Editing a helical minibinder for a switchgrass protein

The target is a Replication factor A C-terminal domain-containing protein from Panicum virgatum, possibly one domain of it: MPQQEISYLADLQRIDPYDFPTNGCLCTVTIARLIADVPWWFPSCTRCGKACTAEGNTFRCYQCDCSNYKYKYKLSFIATDGTAEAEMICFGPVAQRIVGRSVDSMMRTVRRDEDFPLDIAGIVSHKFTFAINMTSQSFYTRIKKYMVTSIITSYGRQRAIPHLPAPAPAAQPSEH

The starting binder has 64 residues: DRREAMKFFLRKIWEAYQEGVMSEENVENLLWLMADEDPEFKKFLKEFEKSGDLKEFIEKVLSQ

Backbone model:
């Protein structure tokens, strides 16, 4: 059973990246939407597990000097706990646990005219407690981006995604 | 300083690995997948690439 305290995303946003805990933080979040304009998989060397490098029309592992690879998940999404939104990325087995299907099975659902499988959208509205760490981009930008290092708890699909507090109002059109 | 920020990020990832939060595979994949999305980070890592040993690579970076 984890003993660490759950952090709110709004509080994490206020932490200087240089002060972010070395062991990471726990957060309980709901996946709000996918980031679909980036690759959803990466080639992994079957011998060493490292990401392979693109070379022409194939991929190569320079560590093992081979072109023996398999696909692994790379998931990018926006998550929220109602206090803020944060961009998160996860890979491999952690990502596969979120999706609930193998990469190969998901690959078969990709339409000929699309690069991104729409069935991955099934992860939206699912709630988790994640262990997260900060990524390098958080040091360059004002937008915090985190990597999911492990799943602590899975809560399943939620009826609604938590809403952020409304910003200070200006004159606004009617809403539905 | 972006270079110092990149070194600090590597130190934090290395510490997470040493404490068992991340596997060596996760560290390697994170570094190179981030590099694919960040040309400055890619260039930074390439300056130190050549080791097949993650520990040796990180120690070389941090000693600079």
């Amino acid at each position: 059973m984890p003993q660490q305290e759950i952090s709110y995303l709004a509080d994490l946003q206020r932490i200087d990246p240089y002060d972010f805990p070395t062991n990471g933080c726990l957060c309980t979040v709901t996946i709000a939407r996918l980031i679909a304009d980036v690759p959803w998989w990466f080639p992994s060397c079957t011998r060493c597990g490292k990401a392979c490098t693109a070379e022409g029309n194939t991929f190569r592992c320079y560590q093992c000097d081979c072109s023996n690879y398999k696909y692994k998940y790379k998931l990018s999404f926006i998550a929220t706990d109602g206090t803020a939104e944060a961009e998160m990325i996860c890979f491999g087995p952690v990502a596969q646990r979120i999706v609930g299907r193998s990469v190969d099975s998901m690959m078969r659902t990709v339409r000929r005219d699309e690069d991104f499988p729409l069935d991955i959208a099934g992860i939206v509205s699912h709630k988790f407690t994640f262990a997260i760490n900060m990524t390098s981009q958080s040091f360059y930008t004002r937008i915090k981006k985190y990597m999911v290092t492990s799943i602590i708890t899975s809560y399943g699909r939620q009826r609604a995604i938590p809403h952020l507090p409304a910003p200070a109002p200006a004159a606004q059109p009617s809403e539905h | 300083d972006r270079r110092e920020a990149m070194k600090f990020f590597l130190r934090k990832i290395w510490e997470a690995y040493q404490e068992g939060v991340m596997s060596e595979e996760n560290v390697e994949n994170l570094l190179w997948l981030m590099a694919d999305e960040d040309p400055e980070f890619k260039k930074f890592l390439k300056e130190f690439e050549k080791s097949g040993d993650l520990k040796e690579f990180i120690e070389k970076v941090l000693s600079q």

The binder's first helix lies against target Tyr18, Phe139 and Tyr140. Its second crosses strands bearing target Phe91 and Met147, with target Lys50, Lys72 and Lys145 nearby. All structures and binding outcomes here are predictions, with no measured affinities behind them. Each round edits the reference, meaning the best binder so far.

1. What follows from changing leucine 30 to phenylalanine, where the leucine packs from helix 2 against target Met147? Predicted affinity rises sharply, and this becomes the reference. Phe30 keeps that contact and reaches target Asn133 and Thr149, although binder Glu37 loses its salt bridge to target Lys145. The broad ring probably covers more of the strand surface than leucine can.

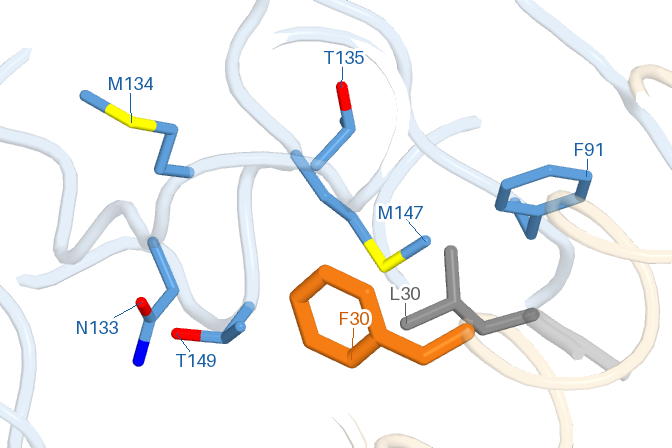
Leucine 30 to phenylalanine beside target Asn133, Met147 and Thr149, with the old side chain gray, the new one orange and target residues blue. In every panel, a dashed line is a polar contact in that particular model; the discussion ignores those that don't recur across predictions.

2. How does the binder fare with glutamate 25 to tyrosine, phenylalanine 30 to asparagine, aspartate 36 to glutamine and lysine 46 to aspartate? Glu25 touches target Pro93, Phe30 covers the strands, Asp36 pairs with target Lys74, and Lys46 grazes target Thr53. The calculation strongly disfavors the set and finds no reliable pose. Losing both the ring and a salt bridge is a plausible cause, but the edits cannot be judged separately.

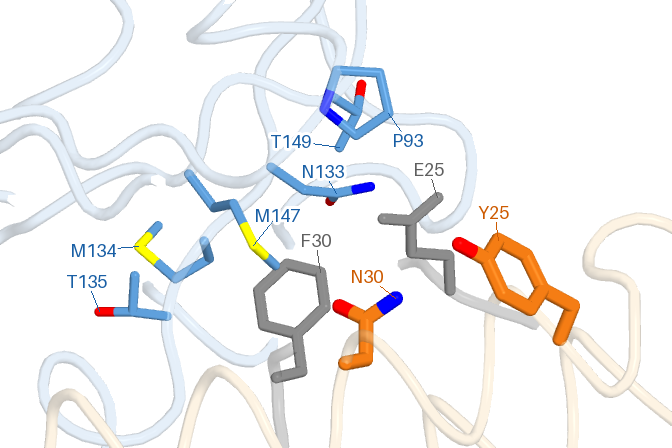
Phenylalanine 30 to asparagine and glutamate 25 to tyrosine, with target Pro93, Asn133, Met147 and Thr149.

3. Glu15 in helix 1 skims target Thr22, and Glu37 in helix 2 rests on target Gln137. What happens with glutamate 15 to aspartate and glutamate 37 to lysine? Predicted affinity falls steeply, and the binder's placement becomes uncertain. Lys37 might be repelled by target Lys145, the glutamate's original partner, though neither edit is tested alone.

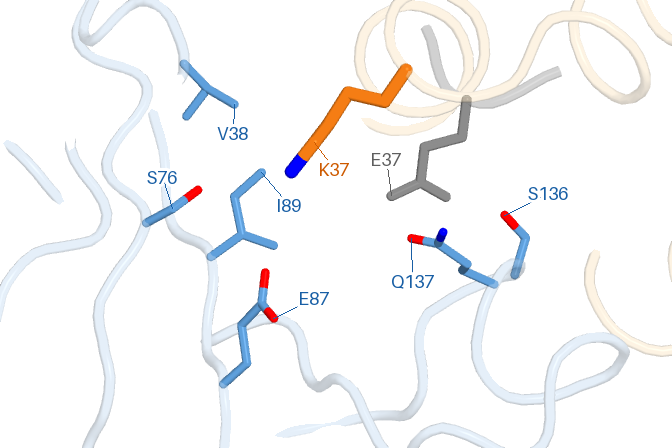
Glutamate 37 to lysine, with target Glu87, Ile89, Ser136 and Gln137.

4. What does glutamate 25 to lysine do by itself, at the helix 2 position touching target Pro93? It is computed to be very unfavorable, leaving no trustworthy pose. Glu25 pairs with target Lys72 in the starting design, so the edit probably brings two positive charges together.

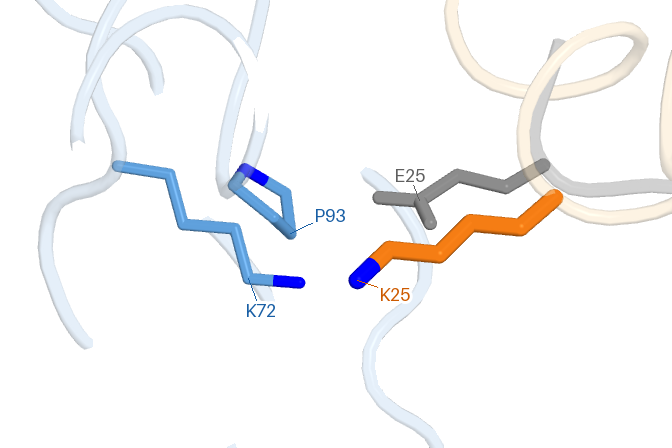
Glutamate 25 to lysine, laid onto the earlier design's pose, with target Lys72 and Pro93.

5. What comes of arginine 2 to glutamine, glutamate 19 to serine, leucine 33 to glutamine and lysine 46 to glutamate? Arg2 lies on target Tyr140, Glu19 hydrogen-bonds to target Asn23, and Lys46 grazes target Thr53. Leu33 nestles among target Ile89, Phe91, Thr135 and Met147. Predicted affinity falls. The binder shifts, Ser19 loses the hydrogen bond, and Gln33 keeps only target Phe91. A polar amide probably suits this greasy patch poorly, though the other edits may contribute.

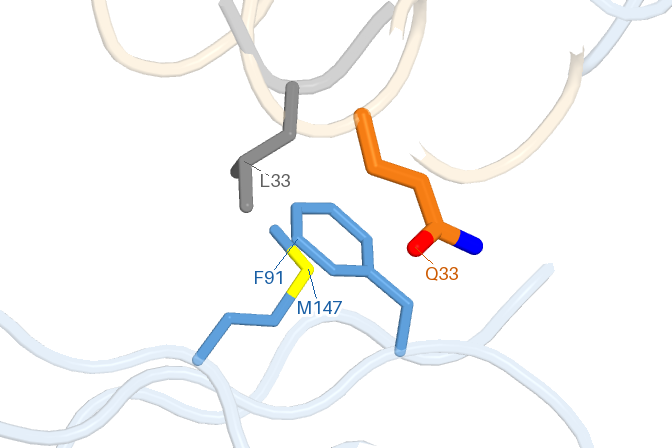
Leucine 33 to glutamine, with the old binder laid onto the new pose, beside target Phe91 and Met147.

6. In helix 1, Phe9 contacts target Thr135, Ser136 and Phe139, while Met22 in the following loop meets target Asn133. What is the effect of phenylalanine 9 to isoleucine with methionine 22 to tyrosine? The pair is heavily disfavored by the calculation. Ile9 no longer reaches target Thr135. Tyr22 hydrogen-bonds to target Asn133 and takes up a contact with target Thr149, which binder Asn26 loses. Poorer filling at 9, crowding at 22, or both could be responsible.

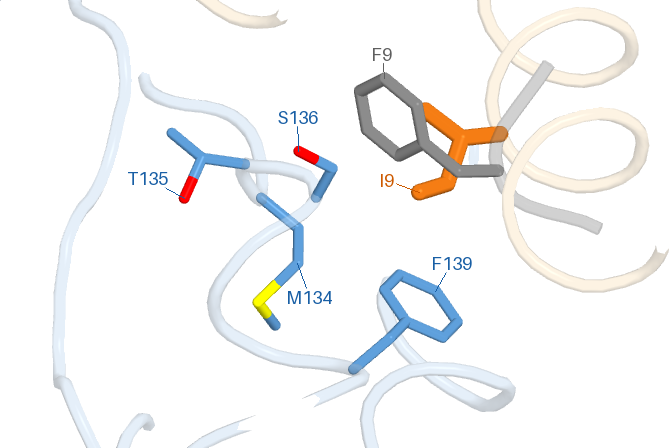
Phenylalanine 9 to isoleucine, with target Thr135, Ser136 and Phe139.

7. Val21 in the loop touches target Asn23, and Asp36 in helix 2 forms a salt bridge with target Lys74. How do valine 21 to alanine and aspartate 36 to glutamate compare? Predicted affinity rises, and both edits enter the reference. Each new residue keeps the same partner, so the contacts do not explain the gain. Glutamate's longer reach and greater liking for helices may help.

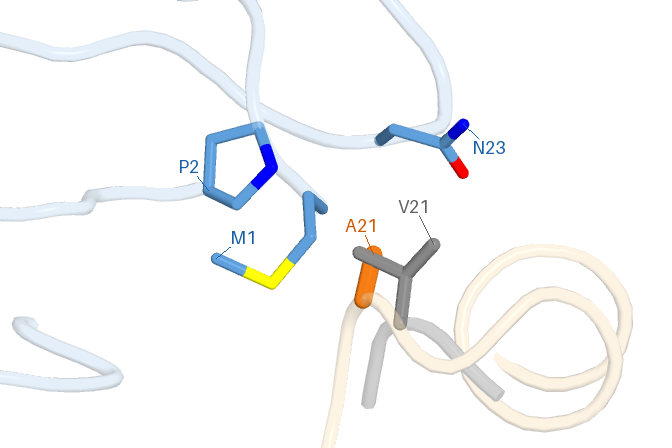
Valine 21 to alanine, with target Met1, Pro2 and Asn23.

8. What results from phenylalanine 8 to histidine and lysine 12 to asparagine, both in helix 1? Phe8 packs against target Tyr18 and Phe139. Lys12 touches target Thr22 and Phe139 and hydrogen-bonds to the backbone of target Phe20. The combination is computed to be unfavorable. His8 retains its neighbors, but Asn12 keeps only target Thr22. The lost contacts may matter in this setting, without showing that asparagine is harmful in itself.

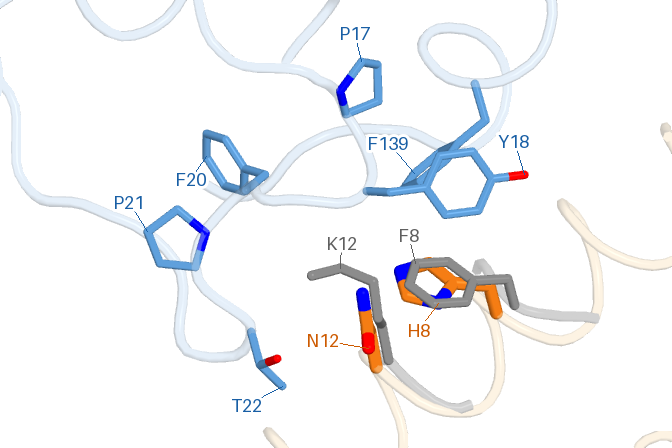
Lysine 12 to asparagine and phenylalanine 8 to histidine, with target Tyr18, Phe20, Thr22 and Phe139.

9. Ala5 in helix 1 just brushes target Tyr18 and Phe139, and Leu45 in helix 3 has no lasting target contact. What do alanine 5 to methionine and leucine 45 to tyrosine bring? The calculation favors them, giving a new reference. Met5 settles against target Phe139 and Tyr140, while Tyr45 still lacks a steady partner. A flexible nonpolar chain filling space beside those rings is the likelier explanation, although it is not isolated.

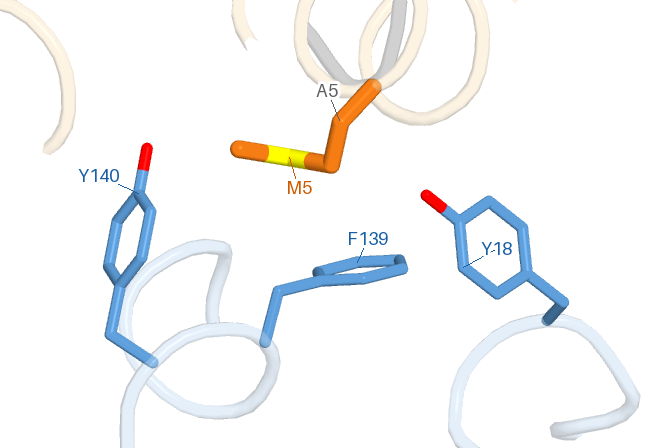
Alanine 5 to methionine, with target Tyr18, Phe139 and Tyr140.

10. With Phe8 against target Tyr18 and Phe139, and Glu19 hydrogen-bonded to target Asn23, what follows from phenylalanine 8 to aspartate and glutamate 19 to serine? Predicted affinity is essentially unchanged, so the reference stays. Asp8 keeps both neighbors and adds a hydrogen bond to target Tyr18, while Ser19 preserves the bond to target Asn23. Polar contact may make up for the missing ring.

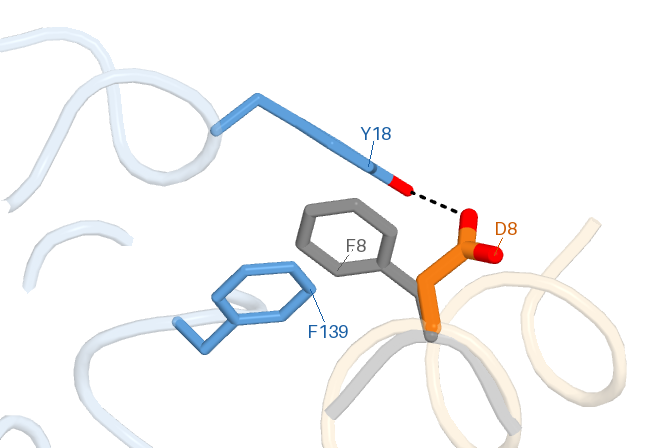
Phenylalanine 8 to aspartate, with target Tyr18 and Phe139.

11. Phe8 and Phe9 both touch target Phe139, with Phe9 also on target Thr135 and Ser136. How do phenylalanine 8 to histidine and phenylalanine 9 to tyrosine fare? The calculation finds little difference, and neither is kept. Both retain their packing, and Tyr9 adds hydrogen bonds to the backbone of target Met134 and Ser136. These may only repay the cost of taking its hydroxyl out of water.

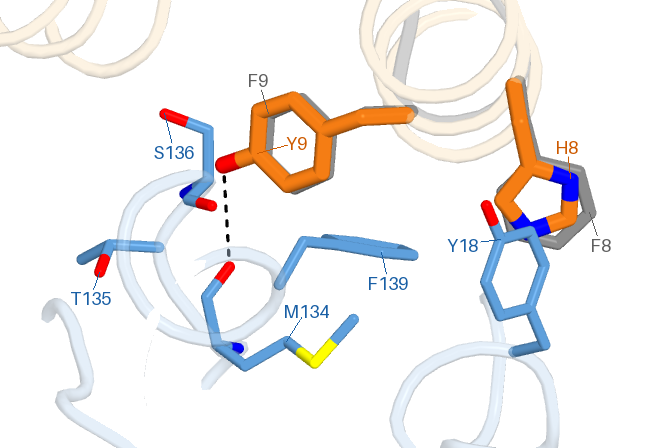
Phenylalanine 9 to tyrosine and phenylalanine 8 to histidine, with target Tyr18, Met134, Ser136 and Phe139.

12. What happens with phenylalanine 30 to lysine and serine 51 to tyrosine? Phe30 spans target Asn133, Thr135, Met147 and Thr149, whereas Ser51 in helix 3 hardly meets target Gln63. Predicted affinity falls. Lys30 hydrogen-bonds to target Asn133 and the backbone of target Met134, but packs only on target Met147. Tyr51 remains peripheral, which suggests that the new bonds fail to replace the ring's coverage.

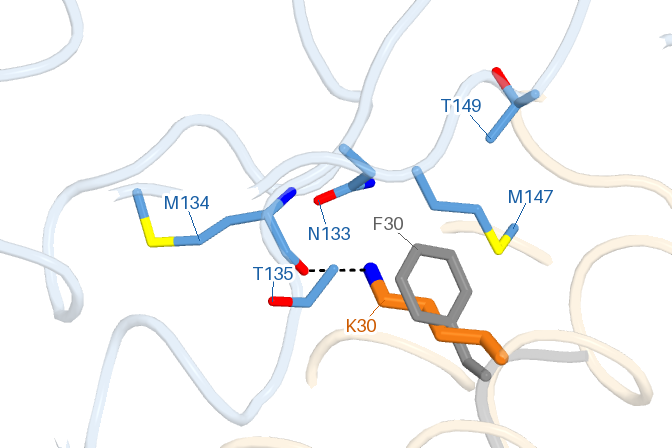
Phenylalanine 30 to lysine, with target Asn133, Met134, Thr135, Met147 and Thr149.

13. Glu37 rests on target Gln137, and Glu49 in helix 3 hydrogen-bonds to target Thr53 and, backbone to backbone, to target Gln63. What do glutamate 37 to aspartate and glutamate 49 to leucine do? The pair is computed to be about neutral and is set aside. Asp37 nearly loses touch, and Leu49 exchanges the hydrogen bonds for packing on target Lys50, apparently an even trade overall.

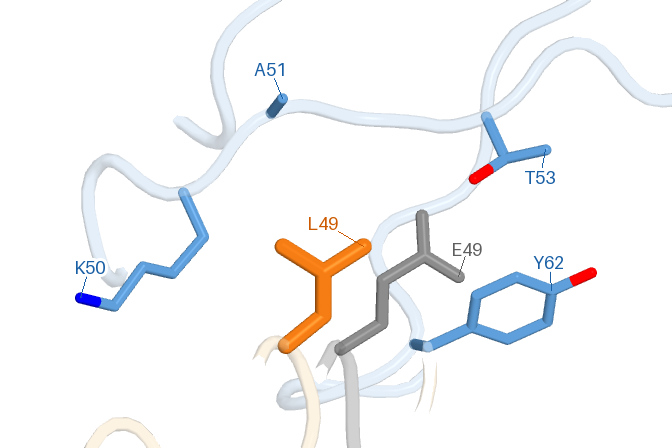
Glutamate 49 to leucine, with target Lys50, Ala51, Thr53 and Tyr62.

14. What comes of lysine 12 to asparagine, glutamate 15 to lysine, tryptophan 32 to methionine and glutamate 49 to leucine? Lys12 and Glu15 touch target Thr22, with Lys12 also bonded to the backbone of target Phe20. Trp32 in helix 2 contacts target Ala51, Lys74 and Phe91, and Glu49 bonds to target Thr53 and Gln63. The set is computed to be favorable and becomes the reference. Asn12 and Lys15 stay on target Thr22, though the Phe20 bond goes. Met32 meets target Phe42, and Leu49 packs on target Ala51 while keeping the backbone bond to target Gln63. Binder Glu36 regains target Lys74, and binder Lys50 reaches target Tyr62. Removing the bulky tryptophan may let helices 2 and 3 settle, but no single edit can be credited.

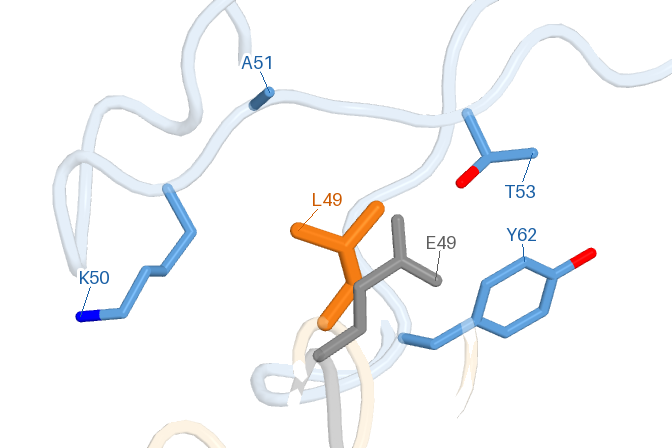
Glutamate 49 to leucine, shown among target Lys50, Ala51, Thr53 and Tyr62.

15. Glu25 pairs with target Lys72 and touches target Pro93, while Phe48 in helix 3 leans on target Lys50. What is the effect of glutamate 25 to alanine with phenylalanine 48 to tyrosine? Predicted affinity holds roughly steady, and the reference stands. Tyr48 keeps its contact, but Ala25 has no stable partner. The salt bridge seems dispensable, so the penalty in round 4 probably comes from introducing lysine.

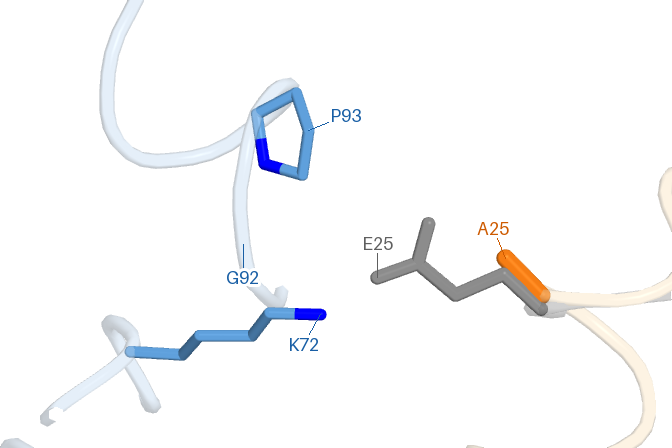
Glutamate 25 to alanine, with target Lys72, Gly92 and Pro93.

16. How does the binder respond to arginine 2 to tyrosine, asparagine 29 to glutamine, methionine 32 to arginine and serine 51 to glutamine? Arg2 packs on and hydrogen-bonds to target Tyr140, Asn29 touches target Phe91 and Met147, Met32 meets target Phe42, and Ser51 grazes target Gln63. The calculation strongly disfavors the set. Tyr2 loses the hydrogen bond, both glutamines keep the old contacts, and Arg32 adds target Ala51 and Phe91. Contacts alone do not explain so large a drop, but a positive charge among nonpolar groups near target Lys74 may be costly.

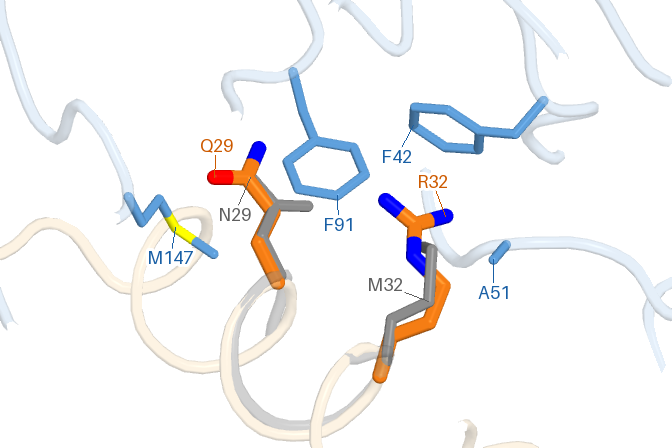
Methionine 32 to arginine and asparagine 29 to glutamine, with target Phe42, Ala51, Phe91 and Met147.

17. Met22 touches target Asn133, and Tyr45 now brushes target Ala51. What follows from methionine 22 to phenylalanine and tyrosine 45 to arginine? Predicted affinity falls, so neither is adopted. Arg45 makes no steady contact, and Phe22 extends to target Thr149. Binder Phe30 moves onto that threonine too, leaving target Asn133 and Thr135. As in round 6, a ring at 22 may crowd its neighbors, though both rounds include a second edit.

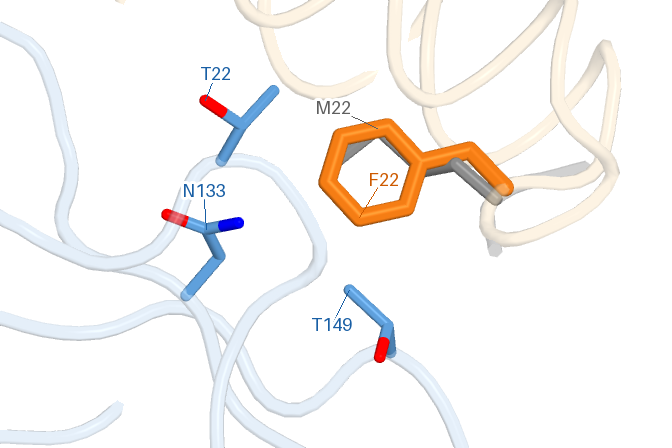
Methionine 22 to phenylalanine, with target Thr22, Asn133 and Thr149.

The best design overall comes from round 14 and also carries the edits of rounds 1, 7 and 9. It has a confidently modelled interface and much higher predicted affinity than the start: DRREMMKFFLRNIWKAYQEGAMSEENVENFLMLMAEEDPEFKKFYKEFLKSGDLKEFIEKVLSQ

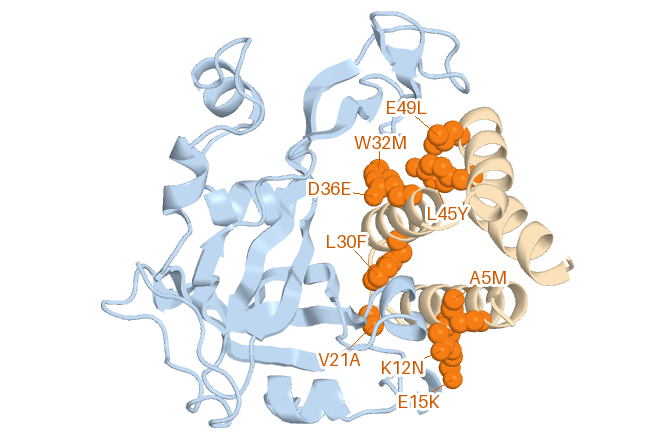
The final complex, with the target pale blue, the binder pale orange and side chains that differ from the start as orange spheres.

For this target, the predictions favor nonpolar coverage of two patches. On the strands, the clearest preference is phenylalanine at binder position 30, over target Asn133, Thr135 and Met147. The best design supports it with Leu33 against target Ile89 and Phe91, and Met32 against target Phe42. At target Phe139 and Tyr140, the predictions favor methionine at binder position 5 and an aromatic ring at 9, while position 8 accepts polar residues. At the edges, the favored design pairs Glu28 and Glu36 with target Lys50 and Lys74, and rests Leu49 on target Ala51.

The predictions argue most directly against lysine at binder position 25, where alanine is tolerated. Less certainly, because the edits come in groups, they disfavor positive charge at 32 or 37, polar side chains at 30 or 33, isoleucine at 9 and aromatic bulk at 22.